Design review of a nanobody against a Sutterella DUF3310 domain-containing protein

The target is a DUF3310 domain-containing protein from Sutterella: MTEENDLVNHPAHYEKCRVAFEVVDLTERLPHSLGSAVEYILRAPYKGTERLDLQKAVWWLKRFRDVGLRQILKADEYTLAPTAKVVMSAFCLTNNTLNLLVARDNGVLYVSIGTLNRTIEKLEKRIAEIEKDD

The starting nanobody, numbered sequentially along its chain, is: QVQLVESGGGSVQAGGSLRLSCAASGVTSSINAMGWFRQAPGKQREFVAAINTRSGSTYYADSVKGRFTITRDNAKNTMYLQMDSLKPEDTAVYYCNALTIATPLILLAYWGQGTQVTVSS

The two are predicted to dock like this:
Amino acid sequence: MTEENDLVNHPAHYEKCRVAFEVVDLTERLPHSLGSAVEYILRAPYKGTERLDLQKAVWWLKRFRDVGLRQILKADEYTLAPTAKVVMSAFCLTNNTLNLLVARDNGVLYVSIGTLNRTIEKLEKRIAEIEKDD
Amino acid sequence: QVQLVESGGGSVQAGGSLRLSCAASGVTSSINAMGWFRQAPGKQREFVAAINTRSGSTYYADSVKGRFTITRDNAKNTMYLQMDSLKPEDTAVYYCNALTIATPLILLAYWGQGTQVTVSS
Repeated sequence: MTEENDLVNHPAHYEKCRVAFEVVDLTERLPHSLGSAVEYILRAPYKGTERLDLQKAVWWLKRFRDVGLRQILKADEYTLAPTAKVVMSAFCLTNNTLNLLVARDNGVLYVSIGTLNRTIEKLEKRIAEIEKDD
Repeated sequence: QVQLVESGGGSVQAGGSLRLSCAASGVTSSINAMGWFRQAPGKQREFVAAINTRSGSTYYADSVKGRFTITRDNAKNTMYLQMDSLKPEDTAVYYCNALTIATPLILLAYWGQGTQVTVSS
């Protein structure tokens, strides 16, 4: 038995209670820098502080790329644990930036140097757009 | 707050087609994504397909890519799943799902009651 699977596999029970996907259930299963970036990416459209949130997201994405992947893991990509798959997929369905960051291959979710660089570029362009309008 | 009603299930022979519908009512402007999951007897519910209702981006499980197509009629708040080249392993109860953003960090999922799809060999 797994309670995460029960949230998906027992629809009548869940209809009465509505199932919540909380970002903490995701970020607890991610390296700290990646999790921090994910939170700022999710908050940015909603808080009236979009530029600041995106700047923080970029800082954390670069930290994950340069320290987490390159120095600590010595890897070109980070594969998400299977237990993070459902919650990450749900947030990716609602956030286009997160969907760009997280790649899929044969049911496996991962973040690579390539998806990190493309996401950072997208966010930096958005930050520049906001600064022009200010 | 959001109610989902599935329809269009039934029995079909392998190689056949079915089209499922999911009508949403209630506070439908709050829906950010809609999708389909399925559950065969004795198995766990699995993801099938989803569509982001704002961007129109679509997502598919590997097992259904190229055979299933998800679409949405924004005017009717109705999502469709066109299922072509059906196989016996597609036999399951299909559930419609909608995701709303309660806060930026919390998504709420709403579920329909399901519609049976049976594919015979």

All structures and binding effects here, however plausible, are computed predictions and have not been measured.

The first variant combines S57I in CDR2 with L108W in CDR3, and predicted affinity is essentially unchanged. Binder Ile57 grazes target Asn96, where serine had no stable contact. Trp108 extends beyond the leucine's partner, target Ala20, to Arg18 and Val19, while binder Leu107 loses its packing against target Phe21. The starting design remains the parent sequence.

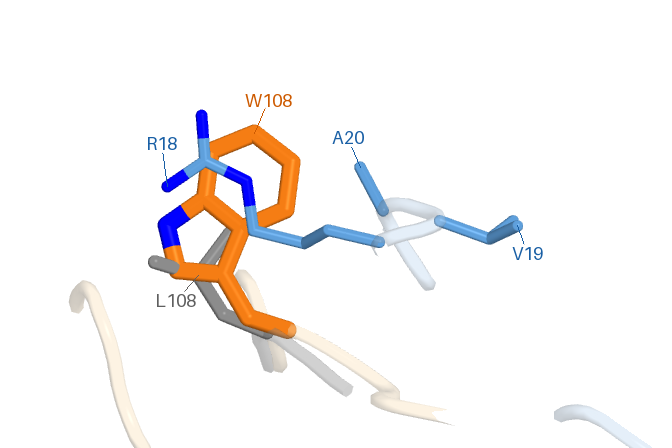
L108W beside target Arg18, Val19 and Ala20, with the old side chain gray, the new one orange and target residues blue. Each close-up shows one of several predicted models, with close polar atoms joined by dashes; the text goes by what most predictions agree on, which may be fewer bonds.

With A33V in CDR1 and I101A and P104R in CDR3, predicted affinity decreases sharply. The variant has no reliable modelled pose, so only the old contacts offer clues. Binder Ala33 meets target Leu93, Ile101 meets Tyr46 and Thr94, and Pro104 meets Arg43 and Tyr46. Arginine at 104 may both loosen the loop and repel target Arg43.

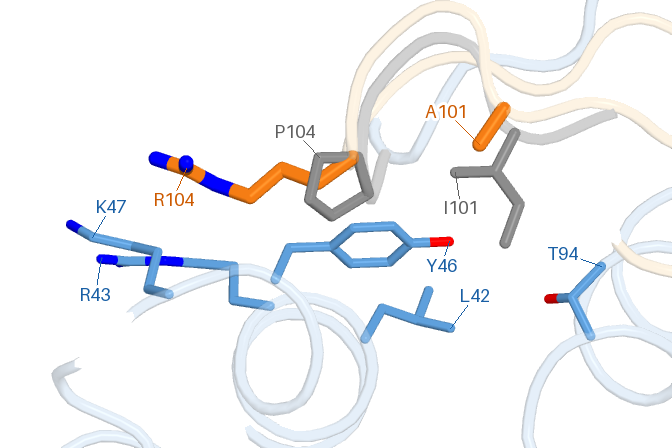
P104R and I101A near target Arg43, Tyr46 and Thr94.

Combining A33V with I106K and L108W in CDR3 gives a large increase in predicted affinity. Val33 keeps the contact with target Leu93, and Trp108 again spans target Arg18 to Ala20. Lys106 lies against target Glu22 as isoleucine did, and its positive charge plausibly suits that acid, although no salt bridge appears. Binder Phe37, Phe47 and Tyr59 gain contacts with target Val86, Leu93 and Asn96, respectively, while a few at target Thr94 and Tyr46 lapse. No substitution can take sole credit, and all three enter the parent sequence.

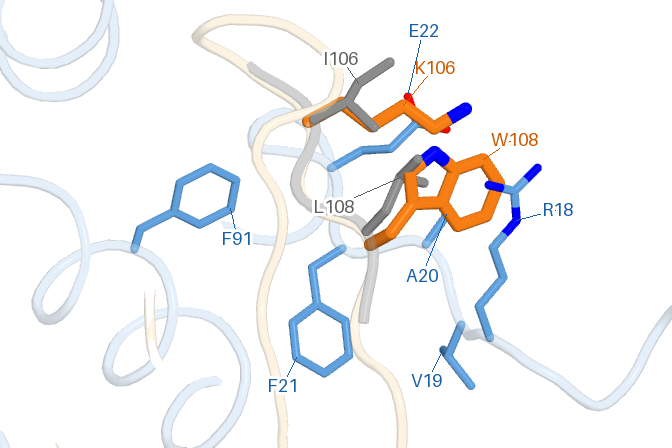
L108W and I106K along target Arg18 to Glu22.

Predicted affinity decreases steeply for K106P with L107S, and the complex cannot be modelled with confidence. In the parent sequence, binder Leu107 hydrogen-bonds backbone to backbone with target Phe21 and rests its side chain against Ala90, Phe91 and Thr94. Serine would leave that largely nonpolar site underfilled, while proline could distort the strand pairing and removes the charge beside target Glu22.

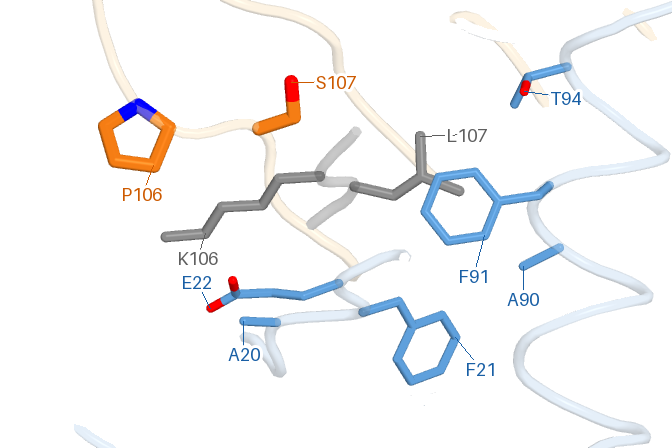
L107S and K106P, laid onto the earlier design's pose, near target Phe21, Glu22 and Phe91.

V33I, A50W in CDR2 and L107I together bring a large decrease in predicted affinity. Ile33 still touches target Leu93. Trp50 spreads from Leu93 to target Phe21, Val86, Ser89 and Ala90, and Ile107 gains contacts with Ala20 and Phe21 but loses Thr94. The pose shifts, creating a salt bridge from binder Asp62 to target Lys85 and taking binder Phe47 and Tyr59 off Leu93. The bulky tryptophan may be displacing the nanobody, which would explain why the new contacts do not compensate.

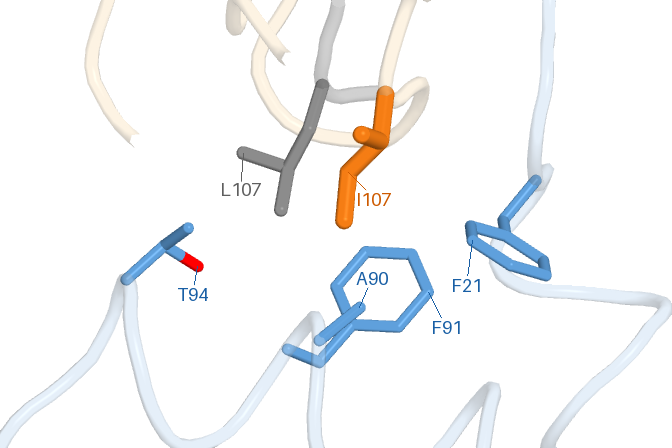
L107I among target Phe21, Ala90, Phe91 and Thr94.

For A50I with L107Y, predicted affinity also decreases greatly, and no dependable pose emerges. Both substitutions add bulk where the parent sequence already touches target helix, Ala50 at Leu93 and Leu107 at Ala90, Phe91 and Thr94. Crowding is a reasonable inference at either site.

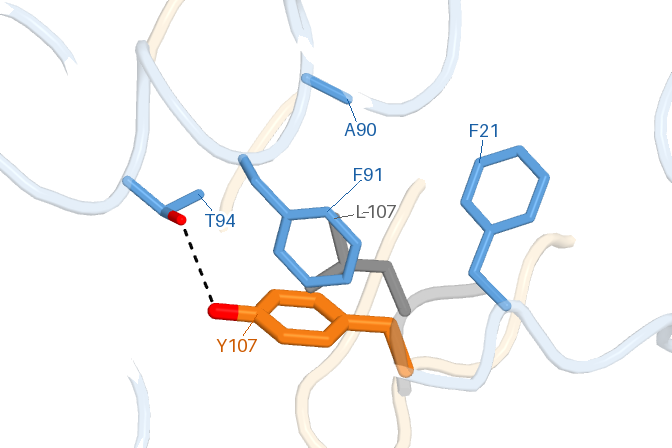
L107Y beside target Phe21, Ala90, Phe91 and Thr94.

The CDR3 substitutions L99P, L105T and Y110R produce a major decrease in predicted affinity, leaving the binding mode unresolved. Binder Leu99 ordinarily contacts target Ala90 and Leu93, and Tyr110 hydrogen-bonds to target Arg18. Leu105 pairs its backbone with target Val23 and touches Leu42 and Arg43. Threonine offers less nonpolar reach, proline restricts the backbone, and arginine sets a like charge beside Arg18, so any of them could contribute.

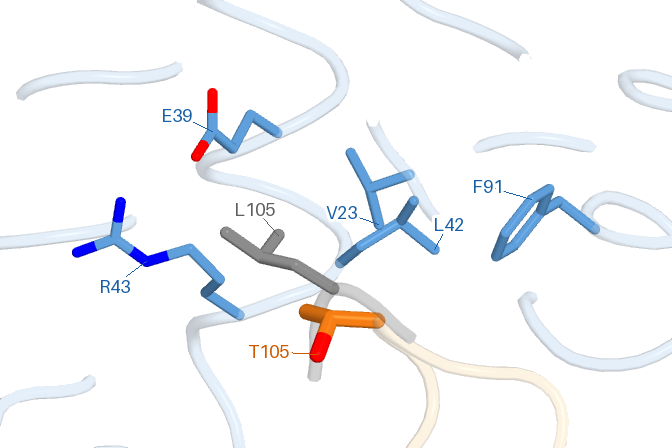
L105T near target Val23, Leu42 and Arg43.

When L107A accompanies the reversion W108L, predicted affinity decreases heavily and the pose becomes uncertain. Alanine would give up most of the packing against target Ala90, Phe91 and Thr94, and leucine covers less of the target strand than tryptophan. Since the starting design docks with Leu108, the alanine is the stronger suspect.

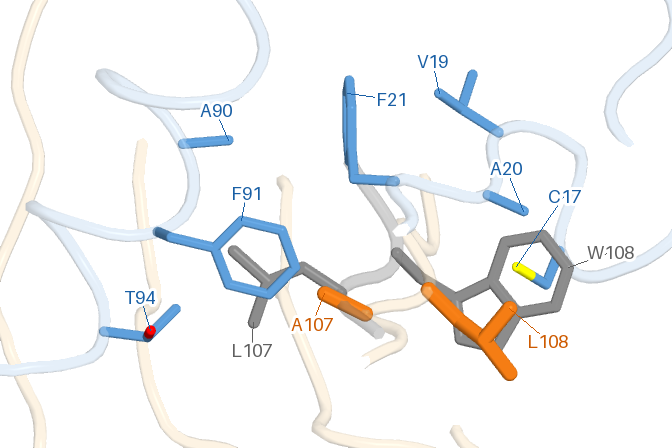
L107A and W108L near target Val19, Ala20 and Phe91.

Two CDR2 substitutions, T53L and Y59N, increase predicted affinity. Neither residue at 53 makes a lasting contact with the target. Binder Asn59 retains the tyrosine's contact with target Leu93, drops its hydrogen bond to Asn96, and forms one with Asn99, which tyrosine simply leaned against. A compact amide may suit this polar edge, but an indirect effect of Leu53 cannot be excluded. Both are carried forward in the parent sequence.

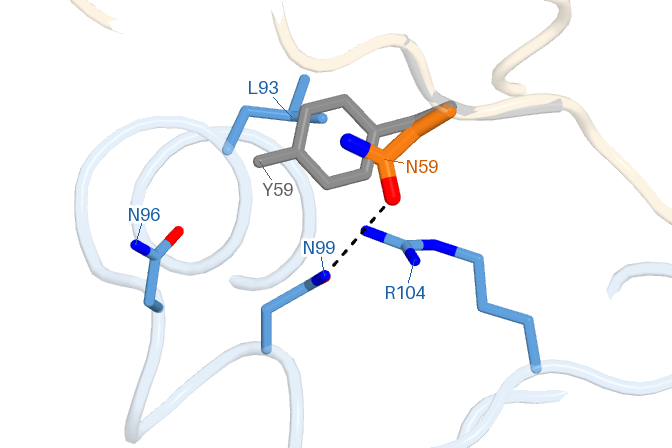
Y59N near target Leu93, Asn96 and Asn99.

Pairing L105W with L107A decreases predicted affinity by a wide margin, with no trustworthy placement of the nanobody. These leucines hold the binder backbone against target Val23 and Phe21 while their side chains reach the neighbouring helices. Tryptophan may be too large beside target Leu42 and Arg43, and alanine too small beside Phe91.

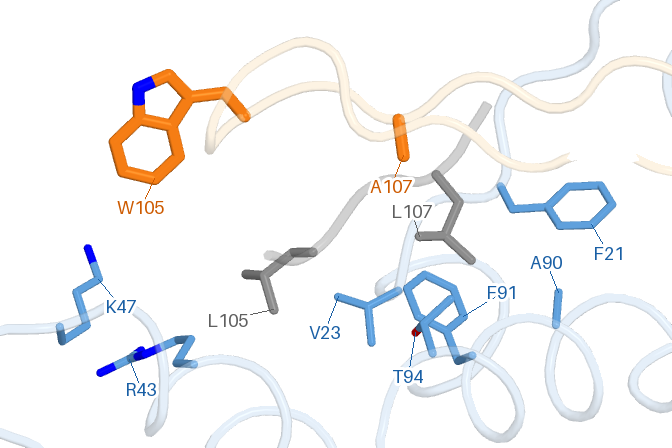
L105W and L107A, laid onto the earlier design's pose, near target Val23, Arg43 and Phe91.

A large decrease in predicted affinity follows I101T, W108S and A109T, and the model settles on no convincing complex. Binder Ile101 only brushes target Tyr46 and Thr94, so it has little direct contact to lose. Serine, however, removes the ring covering target Arg18 to Ala20. Threonine may also crowd the site where binder Ala109 meets target Phe21 and bonds to the Val19 backbone.

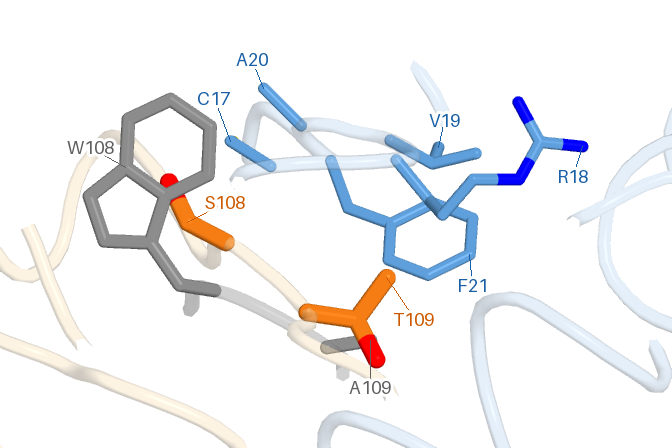
A109T and W108S along target Cys17 to Phe21.

The variant with I101L, L105I and L107A shows a severe decrease in predicted affinity and an ill-defined pose. The first two substitutions preserve size but move a branch point, which could alter the fit of binder residue 105 against target Val23, Leu42 and Arg43. L107A again strips packing from target Ala90, Phe91 and Thr94, although it is never tested alone.

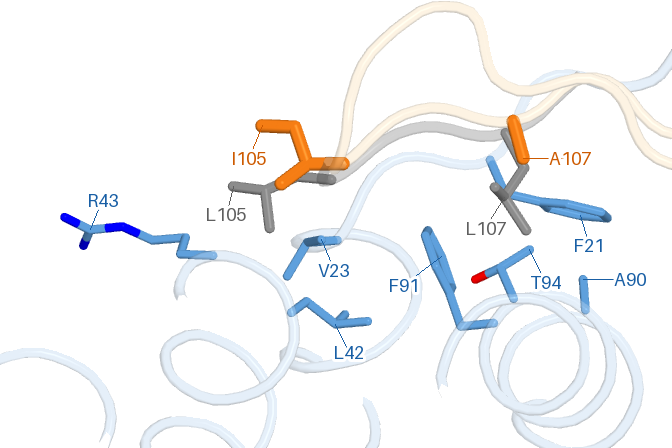
L105I and L107A near target Val23, Leu42 and Phe91.

With L99N, W108D and A109W, predicted affinity decreases drastically, and the new contacts cannot be assigned reliably. Asparagine puts a polar group where leucine meets target Ala90 and Leu93. Aspartate might attract target Arg18 but cannot replace the tryptophan's broad surface, and tryptophan at 109 probably needs more room than target Phe21 allows.

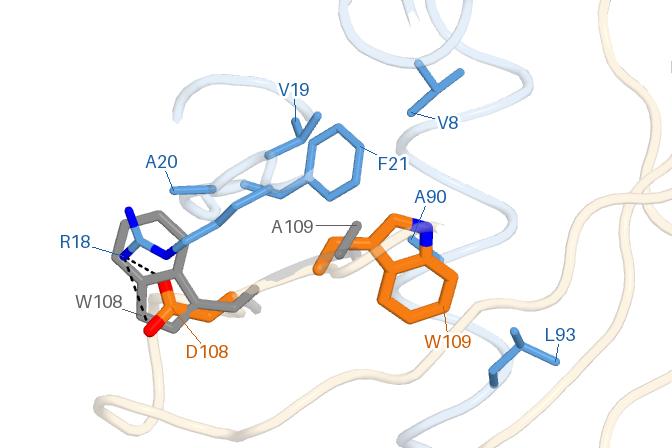
A109W and W108D near target Arg18, Val19 and Phe21.

K106L with A109F causes a large decrease in predicted affinity. Here the main contacts survive: Leu106 touches target Glu22 and adds Ala20, and Phe109 keeps the alanine's contacts with target Val19 and Phe21. Binder Leu99 gains target Phe21, while Phe37 leaves Val86 and Asn59 loses its hydrogen bond to Asn99. These changes hardly explain so large an effect, though lost charge pairing at 106 and crowding at 109 are both plausible.

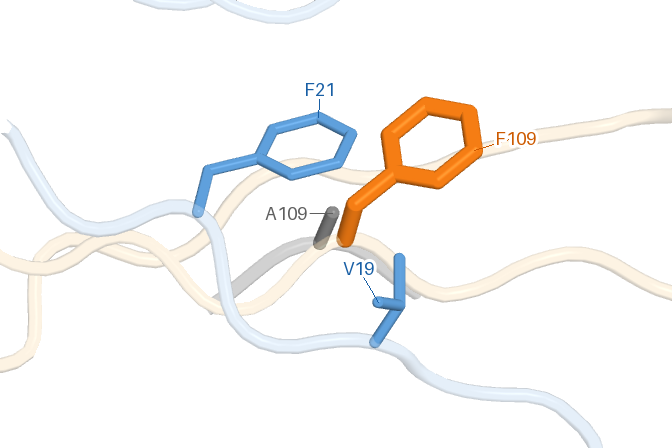
A109F beside target Val19 and Phe21.

Predicted affinity decreases substantially with L99V and L107N, for which no credible pose is found. Both binder leucines touch target Ala90, with Leu99 also reaching Leu93 and Leu107 reaching Phe91 and Thr94. Valine shortens one contact and asparagine makes the other polar, probably undermining the same hydrophobic patch from two sides.

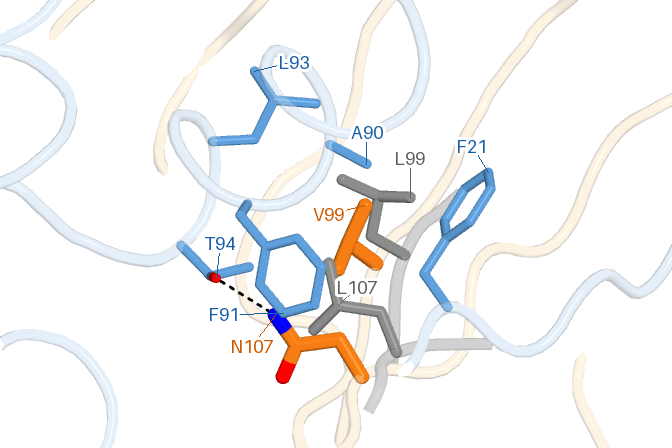
L107N and L99V near target Ala90, Phe91 and Leu93.

For V33I with Y110Q, predicted affinity increases. Binder Ile33 touches target Leu93 and Thr94, as valine does in the current parent sequence, and may fill the space more fully. Gln110 stays against target Arg18 and hydrogen-bonds to its backbone. A close approach between like charges, binder Asp62 and target Asp105, disappears, but so do hydrogen bonds from binder Asn52 to target Leu93 and from Asn59 to Asn99. The source of the gain is unclear, and both substitutions join the parent sequence. Ile33's presence here also suggests that A50W or L107I caused the earlier decrease.

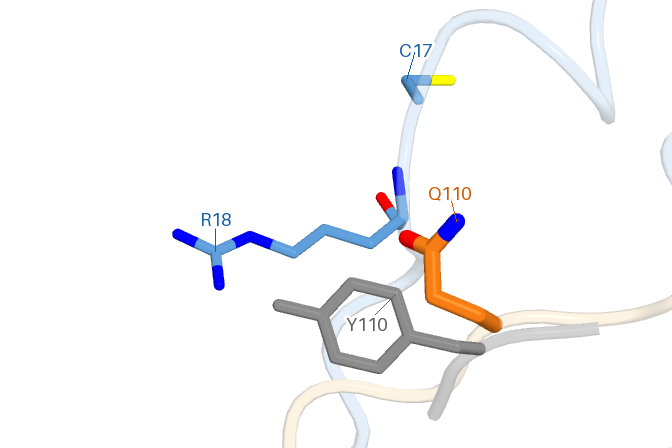
Y110Q beside target Cys17 and Arg18.

Introducing I101E and P104F decreases predicted affinity sharply and leaves the docking in doubt. Glutamate places a charge where binder Ile101 meets target Thr94. Phenylalanine could in principle stack with target Tyr46, the partner of binder Pro104, but it lacks the backbone constraint that may shape this loop.

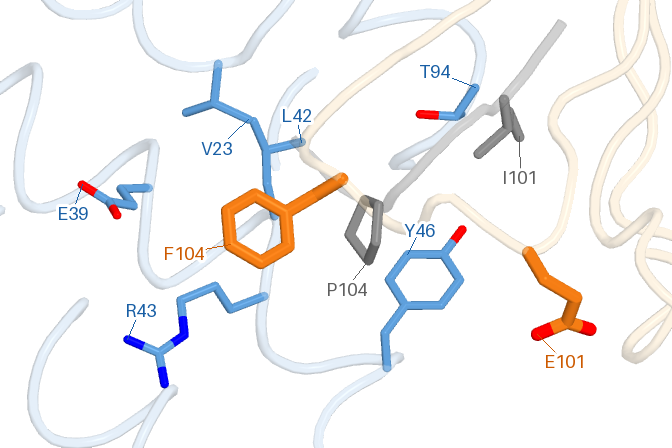
P104F and I101E near target Arg43, Tyr46 and Thr94.

The best design overall carries A33I, T53L, Y59N, I106K, L108W and Y110Q. Its interface is modelled with confidence, and its predicted affinity shows a large increase over the start: QVQLVESGGGSVQAGGSLRLSCAASGVTSSINIMGWFRQAPGKQREFVAAINLRSGSTNYADSVKGRFTITRDNAKNTMYLQMDSLKPEDTAVYYCNALTIATPLKLWAQWGQGTQVTVSS

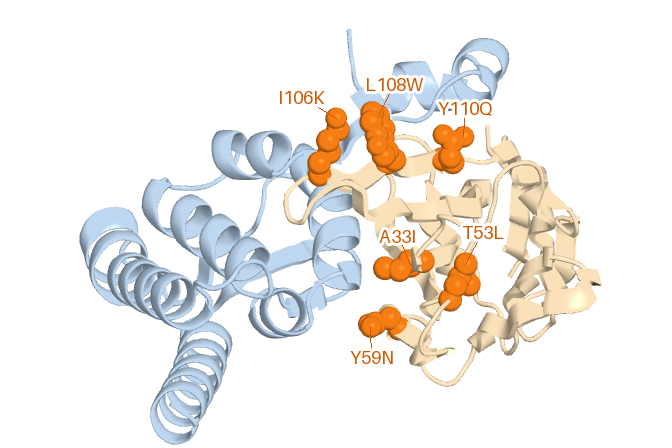
The final complex, with the target pale blue, the binder pale orange and side chains that differ from the start as orange spheres.

The predictions favor a CDR3 that pairs with the target's strand, with backbone hydrogen bonds from binder Leu105, Leu107 and Ala109 to target Val23, Phe21 and Val19. On the side facing the target's core, they favor leucine at 105 against Val23 and Leu42, leucine at 107 against Ala90, Phe91 and Thr94, and a small alanine at 109 against Phe21. The intervening positions accept longer or broader side chains: lysine at 106 beside target Glu22, tryptophan at 108 over Arg18 to Ala20, and glutamine at 110 beside Arg18.

Along the target helix bearing Ala90, Leu93 and Thr94, the models prefer aliphatic binder residues, namely Ile33, Ala50, Leu99 and Ile101, with Asn59 at the edge. Framework Phe37, Phe47 and Trp111 extend the hydrophobic contact over target Val86, Leu93 and Phe21, and binder Pro104 meets target Tyr46.

The predictions argue against replacing the binder leucines at 99, 105 and 107, enlarging Ala50 or Ala109, exchanging Ile101 or Pro104, or putting proline or small polar residues into the paired strand. Every variant contains several substitutions, so these preferences describe combinations and do not establish the effect of any one residue.